The target is a bacterial DUF4314 domain-containing protein.

Target sequence: MNEWERLHQQAKRYQTEYPPGTRIMLLSTGRDPNPVEDQTRGTVKVVDDIGTLHCSFDNGRSLGVVPGEDSFRKLTEEELAEEQESGMTEDQGPVMGM

Starting antibody Fv, with each chain numbered sequentially: VH: EVQLVESGGGLIQPGGSLRLSCAASGLDSPLFIMSWVRQAPGKGLEWVSVISSKGDTGYADSVKGRFTISRDNSKNTLYLQMNSLRAEDTAVYYCARRFAFQESWGQGTLVTVSS VL: DIQMTQSPSSLSASVGDRVTITCQASQDIDDDLNWYQQKPGKAPKLLIYDAKKLQTGVPSRFSGSGSGTDFTFTISSLQPEDIATYYCQQILSPPWTFGQGTRLEIK

Structure prediction before any mutation:
């Protein structure tokens, strides 16, 4: 399997798993010289065609999260419910356009 | 809305060089795959080259060693450097962008390679 | 390289007809196939991606099916504005080859 096939299959998988609006928690970053603080919550804006998750984090930073290099997870249903109760972040539906 | 505009086409002799540009506007992210696709007069579509957001490239065998794809993210511009041009390279050259299940195409620029 | 063979090379149909175009890959490409429409003098337009998924803004009369090596593109009720050449393209791996195209005309 060549690199383009591997990246293509990976990107398709992640685009399905992390649709725009997915809430995540960044647990650690790999080699990013300006990492987002550990355990910072963010929102997936888009997954690109090579499998990088482009996220807006609640601390104001935007960062590309690379599965397999960076450690992160989706928020649990309990965490999402807590966010709705506190009003800290409203979940947005899919946004058409760029 | 994403818009792509190709330029740099024209008439050139065999063995010559041209550099095509594809200027993108309406983008809110530089992270996308860009391709060149060409179409000889009266013929079908032929994929030519691709560049990823990380700069990885790929080429059709018919152009390897002669064409070079590149991008300048600060200008949102894609380039195709075409060297050692042949009559068979005569075509309309389209740039195309894929991002998040969306695909946009330019209207093309004509390259004619003729004595 | 993966070869893509379209059938037919051209066809004529009447407004309201169901139109079917097929595309065959020289090897298994799963669902990694796109369908494009190209009107004379215009750039190609993506209609269907990943064999059966409709691109945003594309009318529902267009559909795609198949996986593996055999794929079908269908226009359920042909409209006058559907006069174009249609291409399939495998998107599994470079070179991302196109079929030779199918020219569709209205009788």
């Amino acid at each position: 399997m060549n690199e383009w096939e591997r990246l293509h299959q990976q990107a398709k998988r992640y685009q399905t798993e992390y649709p725009p609006g997915t809430r995540i928690m960044l647990l650690s970053t790999g080699r990013d010289p300006n990492p987002v603080e550990d355990q910072t919550r963010g929102t997936v804006k888009v997954v690109d065609d090579i499998g990088t998750l482009h996220c807006s984090f609640d601390n104001g930073r935007s960062l590309g999260v690379v599965p397999g290099e960076d450690s992160f997870r989706k928020l649990t249903e309990e965490e999402l419910a807590e966010e709705q109760e506190s009003g800290m972040t409203e979940d947005q539906g899919p946004v058409m356009g760029m | 809305e994403v818009q792509l505009v190709e330029s740099g086409g024209g008439l050139i002799q065999p063995g010559g060089s041209l550099r095509l540009s594809c200027a993108a506007s309406g983008l809110d992210s530089p992270l996308f795959i860009m391709s060149w696709v060409r179409q000889a007069p009266g013929k079908g579509l032929e994929w030519v080259s691709v560049i990823s957001s990380k700069g990885d490239t790929g080429y059709a065998d018919s152009v390897k060693g002669r064409f070079t794809i590149s991008r300048d993210n600060s200008k949102n511009t894609l380039y195709l450097q075409m060297n050692s041009l042949r009559a068979e390279d005569t075509a309309v050259y389209y740039c195309a962008r894929r991002f998040a299940f969306q695909e946009s195409w330019g209207q093309g620029t004509l390259v004619t390679v003729s004595s | 390289d993966i070869q893509m063979t379209q059938s037919p090379s051209s066809l004529s149909a009447s407004v309201g007809d169901r139109v079917t175009i097929t595309c065959q890959a020289s090897q298994d490409i799963d669902d990694d196939l796109n369908w494009y429409q190209q009107k004379p003098g215009k750039a190609p337009k993506l209609l269907i991606y990943d064999a059966k998924k409709l691109q945003t803004g594309v009318p529902s009369r267009f559909s795609g099916s198949g996986s593996g090596t055999d794929f079908t593109f269908t226009i359920s009720s042909l409209q006058p504005e559907d006069i174009a050449t249609y291409y399939c393209q495998q998107i599994l791996s470079p070179p991302w080859t196109f079929g030779q195209g199918t020219r569709l005309e209205i009788k």

The structures and binding effects described here may be plausible, but all are computed and none is measured.

## Candidate 1: heavy 57

Changing T to S at heavy position 57 leaves predicted binding unchanged from the starting design, which is the first reference. This CDR-H2 substitution keeps the hydroxyl and removes a methyl group. The model cannot settle on a placement for the antibody with either residue, so there are no reliable contacts to compare. The substitution is dropped.

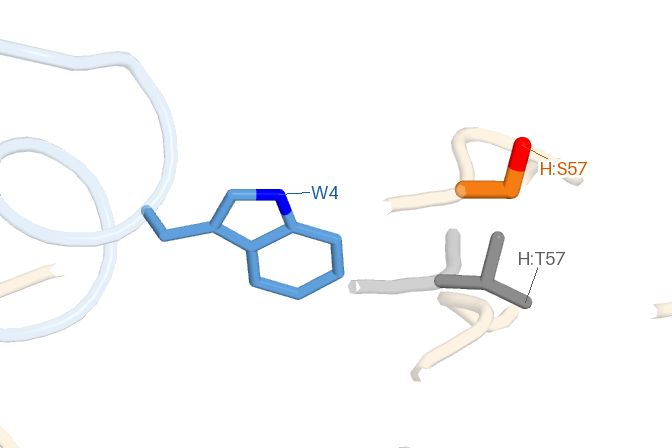
T to S at heavy position 57 is shown near target W4, with the old side chain in gray, the new one in orange and the target in blue. Throughout, dashed lines are the polar contacts of just the one model drawn; a bond that most other predictions lack is treated as absent in the text.

## Candidate 2: heavy 57 and 101

T to I at heavy position 57, together with F to I at heavy position 101, is predicted to be harmless but no help. Heavy I57 just grazes target W4, while heavy I101 in CDR-H3 finds no consistent partner. A hydrophobic side chain generally pays off when it is buried, and neither isoleucine seems to bury much against the target. The starting design remains the reference.

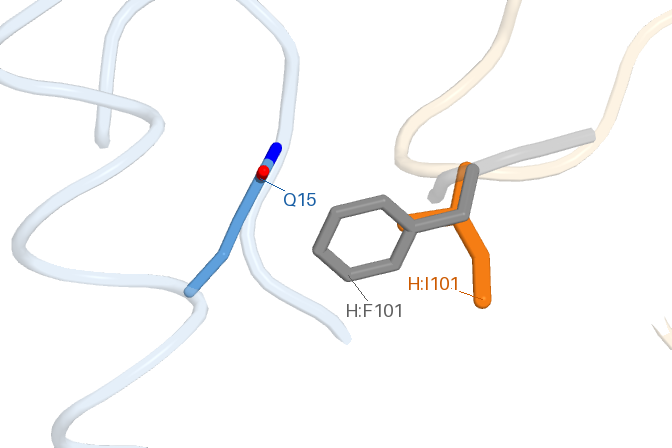
F to I at heavy position 101 is shown with target Q15.

## Candidate 3: heavy 100

With A to H at heavy position 100, the antibody is about as likely to bind as before, by the model. Histidine gives CDR-H3 a ring that can stack or form hydrogen bonds where alanine offers only a methyl group. The binding mode stays uncertain, however, so no partner can be assigned to it. Heavy A100 stays.

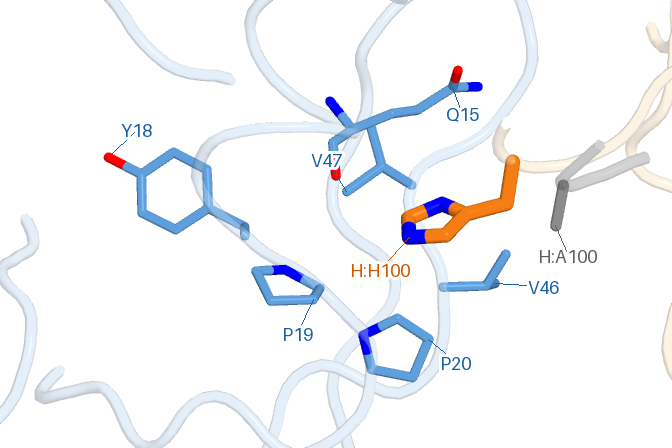
A to H at heavy position 100 is shown among target Q15, Y18, P19, P20, V46 and V47.

## Candidate 4: heavy 31

L to I at heavy position 31 makes no appreciable difference to predicted binding. This CDR-H1 substitution preserves size and hydrophobicity while moving the branch point closer to the backbone. Neither version docks in a well-defined way, which makes such a subtle change of shape hard to judge. The reference is kept.

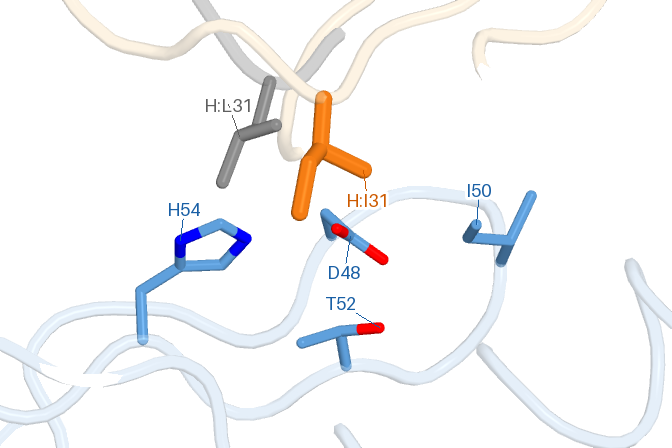
L to I at heavy position 31 is shown with target D48, I50, T52 and H54.

## Candidate 5: heavy 99 and light 92

This candidate pairs F to L at heavy position 99 with L to H at light position 92, and predicted binding is unchanged. CDR-H3 trades an aromatic ring for a smaller aliphatic group, and CDR-L3 becomes more polar. The antibody still has no dependable position on the target, and neither substitution is carried forward.

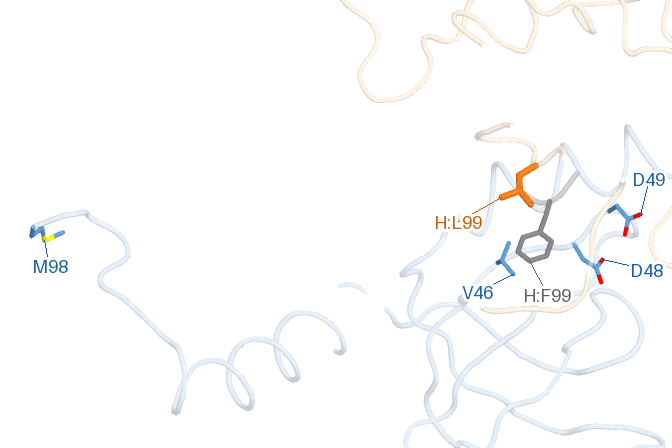
F to L at heavy position 99 is shown with target V46, D48, D49 and M98.

## Candidate 6: heavy 28

D to I at heavy position 28 is predicted to be neutral. It removes a negative charge from CDR-H1 and adds hydrophobic surface, but heavy I28 makes no lasting contact with the target. With nothing to rest against, that surface presumably has little to contribute. The starting design is still the reference.

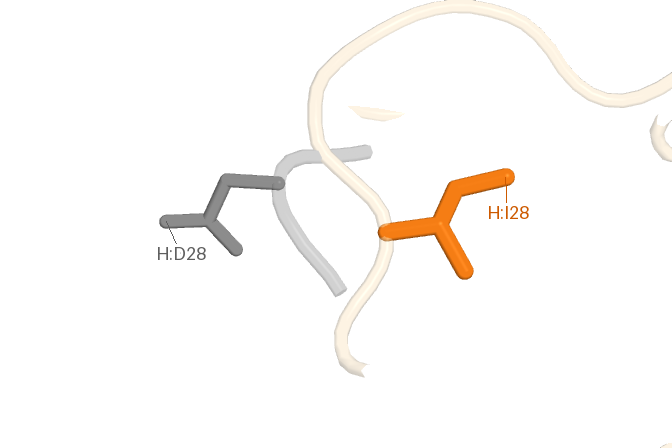
D to I at heavy position 28 is shown with the old binder laid onto the new pose and no target residue close enough to draw.

## Candidate 7: heavy 28 and light 94

Combining D to F at heavy position 28 with P to V at light position 94 leaves the antibody neither more nor less likely to bind, by the model. Phenylalanine offers a broad nonpolar face in CDR-H1, and valine frees the CDR-L3 backbone from the proline ring. The complex is unresolved before and after, so contacts offer no explanation. Both substitutions are set aside.

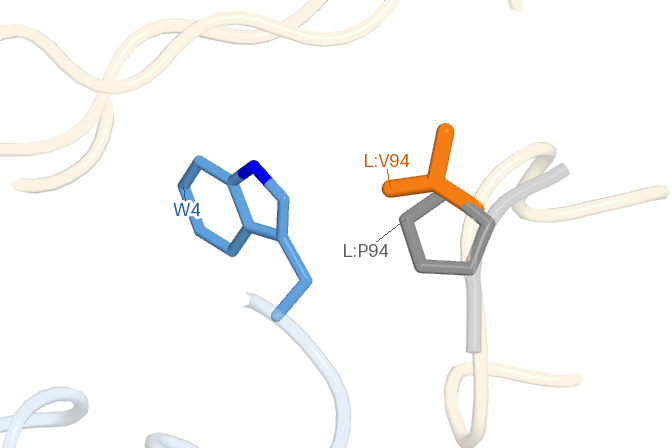
P to V at light position 94 is shown beside target W4.

## Candidate 8: heavy 56

With D to L at heavy position 56, the antibody is predicted to bind more tightly. Where the reference has no settled placement, this candidate has a defined one, with heavy L56 in CDR-H2 lying against E3 and W4 on the target's N-terminal helix.

Because the substitution comes alone, it can take the credit. An aspartate here would put a negative charge near target E3 and offer little to the indole of W4. Leucine probably helps on both counts, removing the repulsion and covering the ring and the aliphatic part of the glutamate. This candidate becomes the reference.

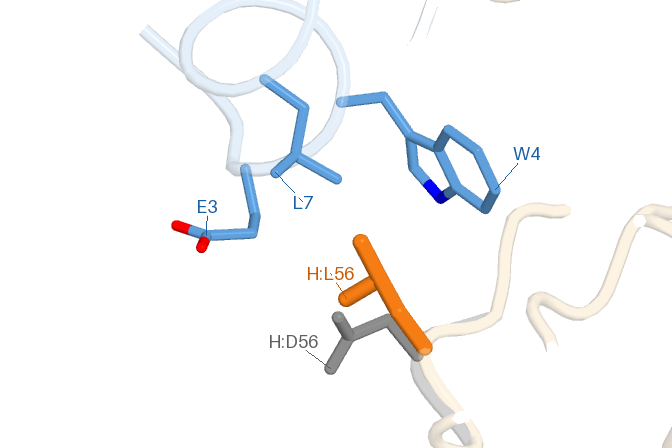
D to L at heavy position 56 is shown with target E3, W4 and L7, with the old binder laid onto the new pose.

## Candidate 9: heavy 28 and 99

D to Y at heavy position 28 plus F to L at heavy position 99 leaves predicted binding about level with the new reference. Heavy Y28 reaches target K45, whereas the aspartate has no regular partner, and heavy 99 moves from target H54 to V46.

The antibody also shifts. Heavy K54 gains packing with target I50, and light L92 with target E5. In exchange, heavy I33 leaves target I50, heavy F101 leaves target D48, and heavy T57 loses a backbone hydrogen bond to target W4. The gains and losses appear to cancel, and the pair is not kept.

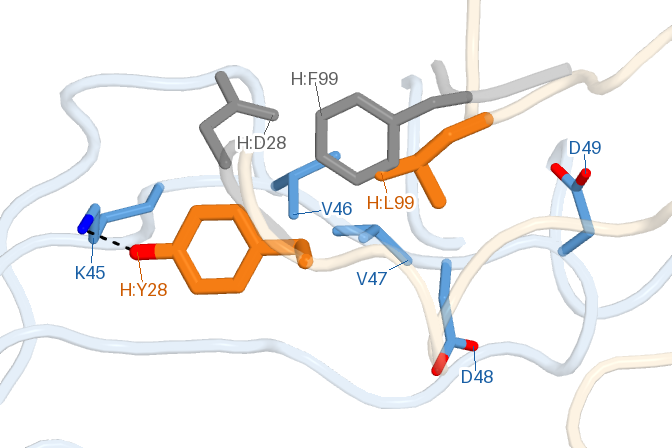
F to L at heavy position 99 and D to Y at heavy position 28 are shown with target K45 through D49, with the old binder laid onto the new pose.

## Candidate 10: heavy 53 and 98

When S to P at heavy position 53 is combined with R to K at heavy position 98, the modelled interface improves. Heavy S53 in CDR-H2 has no stable contact, but the proline sits against I50 in a target loop. In CDR-H3, heavy K98 preserves the arginine's salt bridge to target D49 and also packs against that residue.

Proline's nonpolar ring suits an isoleucine and may steady CDR-H2, while the slimmer lysine may fit more closely around the aspartate. Either could account for the gain. Both join heavy L56 in the reference.

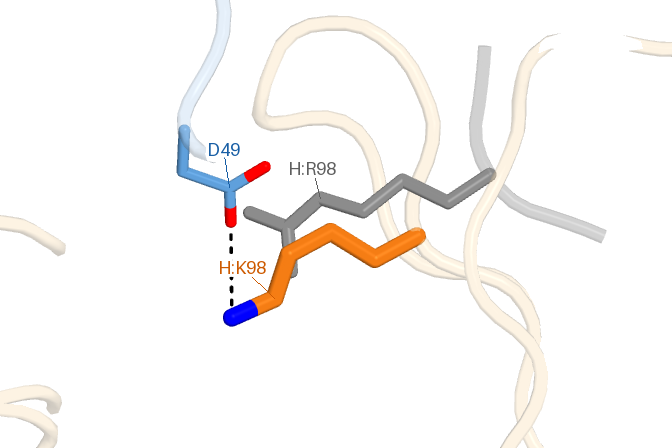
R to K at heavy position 98 is shown with target D49.

## Candidate 11: light 32 and 92

D to N at light position 32 and L to G at light position 92 are together predicted to be harmless, with no gain. Light D32 in CDR-L1 forms a hydrogen bond to target H8 and a salt bridge to target K12. Asparagine keeps only the hydrogen bond, but neighboring light D31 picks up the salt bridge, which may explain the tolerance.

Light L92 only brushes target H8 and Q9, and glycine is similarly marginal beside E5 and H8, so little packing seems to be at stake. The reference does not change.

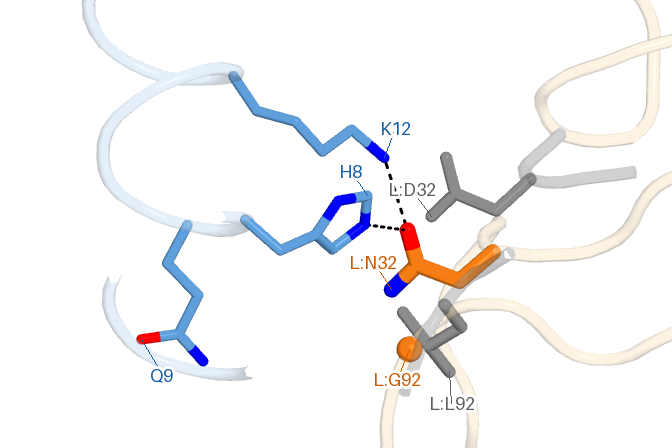
D to N at light position 32 and L to G at light position 92 are shown with target H8, Q9 and K12.

## Candidate 12: heavy 99 and light 96

F to L at heavy position 99 with W to V at light position 96 is predicted to be very harmful. Light W96 in CDR-L3 rests against target W4, and the much shorter valine loses that contact. Heavy L99 only skims target D48 and H54, where the phenylalanine packs against H54.

The losses spread: heavy L31 comes off target G64, heavy A100 off H54 and heavy F101 off D48. A new salt bridge from light D31 to target K12 does not compensate. Losing the tryptophan is the likelier cause, since heavy L99 is tolerated in candidate 9, but the two are not tested separately. Both are rejected.

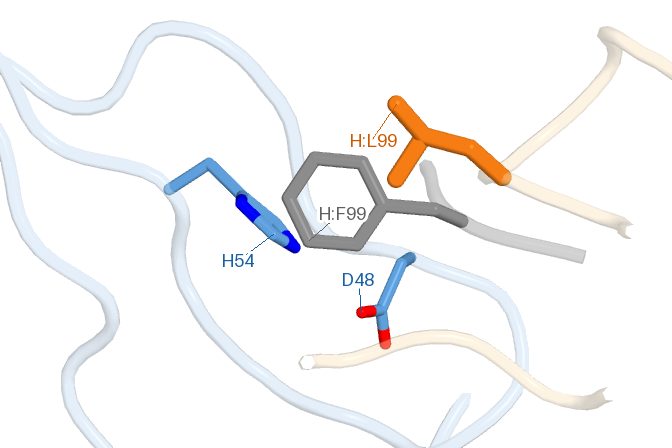
F to L at heavy position 99 is shown with target D48 and H54.

## Candidate 13: heavy 52 and 99

Here S to N at heavy position 52 accompanies F to L at heavy position 99, and predicted binding is improved. Heavy S52 packs against target W4 alone, while the slightly longer asparagine reaches both W4 and I50, spanning the helix and the loop. Heavy 99 exchanges target H54 for the strand residues V46 and D48.

The antibody repositions as well. Heavy L31 moves from target G64 to H54, heavy I33 moves from target I50 to D49, and heavy K54 switches its salt bridge from target E69 to E3. Heavy L99 has now appeared in neutral, harmful and helpful pairs, so its value probably depends on what accompanies it. The two substitutions enter the reference together.

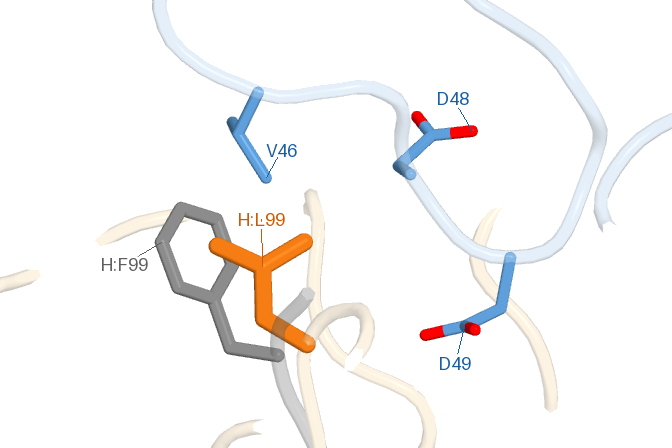
F to L at heavy position 99 is shown with target V46, D48 and D49, with the old binder laid onto the new pose.

## Candidate 14: heavy 52 and light 32

N to F at heavy position 52 and D to Y at light position 32 make the antibody far less likely to bind, by the model. In the reference, heavy N52 fits against target W4 and I50, while light D32 packs against target H8 and K12, with a hydrogen bond to the first and a salt bridge to the second. With both aromatics in place, no reliable binding mode remains.

Phenylalanine may be too large for its site. At light 32, candidate 11 suggests that losing the charge can be tolerated, so tyrosine's bulk or a lost hydrogen bond is the more plausible problem. Either substitution could be responsible, and neither is kept.

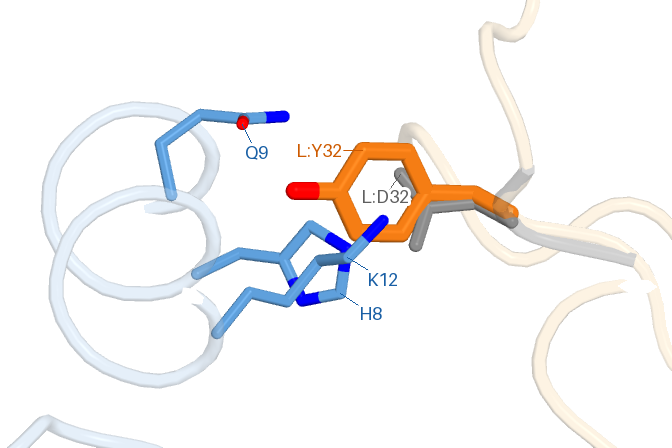
D to Y at light position 32 is shown with target H8, Q9 and K12, with the variant laid onto the reference pose.

## Candidate 15: heavy 51 and light 94

With I to S at heavy position 51 and P to Y at light position 94, the modelled interface deteriorates sharply. Light P94 lies against target W4 in the reference, heavy I51 is only at the fringe of that residue, and the candidate can no longer be placed with confidence.

Tyrosine could crowd target W4 or reshape CDR-L3. Heavy 51 usually faces into the antibody domain, so serine could also weaken the support beneath CDR-H2. These possibilities cannot be separated here, and the reference stands.

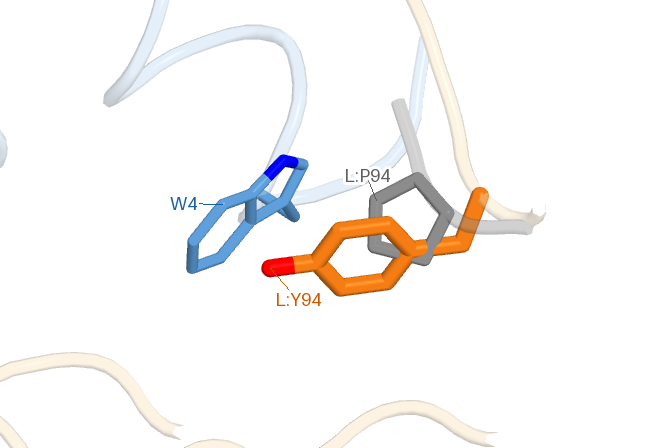
P to Y at light position 94 is shown next to target W4.

## Candidate 16: heavy 31 and light 92

L to I at heavy position 31 together with L to Y at light position 92 is predicted to be helpful. The contacts do little to explain why. Heavy 31 packs against target H54 with either side chain. Light Y92 makes only glancing contact with target E5, H8 and Q9, much as the leucine does with those residues and W4.

Isoleucine may fit the histidine better, or tyrosine may suit the polar edge of the helix. The same isoleucine does nothing in candidate 4, but that background lacks a defined interface, so it cannot settle the question. Both substitutions are carried forward.

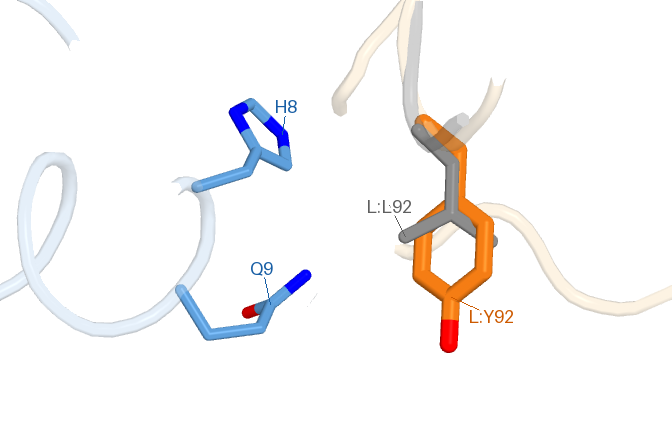
L to Y at light position 92 is shown with target H8 and Q9.

## Candidate 17: heavy 52 and 99

After N to W at heavy position 52 and L to K at heavy position 99, the antibody is predicted to bind much more weakly. The model no longer finds a convincing arrangement to replace the one in which heavy N52 meets target W4 and I50 and heavy L99 meets target V46 and D48.

As in candidate 14, an aromatic at heavy 52 accompanies a large loss, which suggests limited room. Lysine might look suited to the nearby target D48, but it would also bring a charge against the nonpolar V46. Neither effect is isolated, and the pair is discarded.

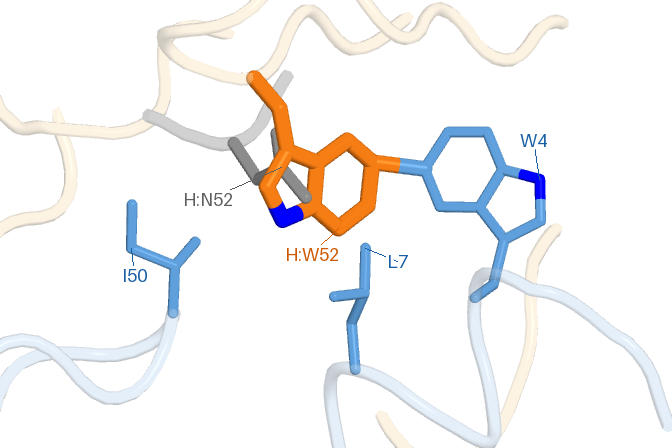
N to W at heavy position 52 is shown with target W4, L7 and I50.

## The resulting design and what the target favors

Candidate 16 is the best overall, with a confidently modelled interface and predicted binding far better than the starting design's. Its heavy chain carries L to I at position 31, S to N at 52, S to P at 53, D to L at 56, R to K at 98 and F to L at 99. Its light chain carries L to Y at position 92.

Final sequence: VH: EVQLVESGGGLIQPGGSLRLSCAASGLDSPIFIMSWVRQAPGKGLEWVSVINPKGLTGYADSVKGRFTISRDNSKNTLYLQMNSLRAEDTAVYYCARKLAFQESWGQGTLVTVSS VL: DIQMTQSPSSLSASVGDRVTITCQASQDIDDDLNWYQQKPGKAPKLLIYDAKKLQTGVPSRFSGSGSGTDFTFTISSLQPEDIATYYCQQIYSPPWTFGQGTRLEIK

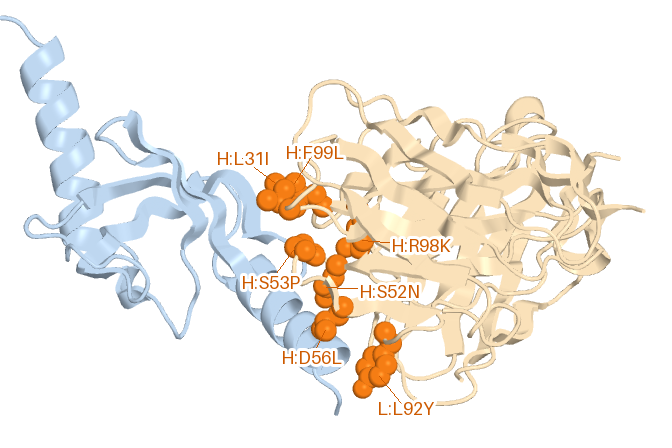
The whole final complex is shown with the target in pale blue, the binder in pale orange and the side chains that differ from the start as orange spheres.

The predictions favor a mostly nonpolar enclosure for target W4, built from heavy I33, V50, N52 and L56 and light P94 and W96. The clearest single lesson is leucine in place of an acid at heavy 56, beside target E3 and W4.

Along the target's strands and the loop between them, they favor compact side chains at heavy 52 and 53 against I50, and aliphatic ones at heavy 99 against V46 and D48 and at heavy 31 against H54. Target D49 takes a positive charge from heavy 98 and a backbone hydrogen bond from heavy A100.

The helix's polar residues are matched by polar partners. Heavy K54 pairs with target E3, although it also sits near the like-charged R6. Light S93 forms a hydrogen bond to target E5, light D32 forms one to target H8, and light D31 and D32 both pair with target K12.

The predictions argue against aromatics at heavy 52, tyrosine at light 32 or 94, a small residue at light 96, serine at heavy 51 and lysine at heavy 99, though each warning comes from a paired substitution. Every large predicted loss involves replacing a residue that packs against target W4, so the models favor preserving that close fit above all.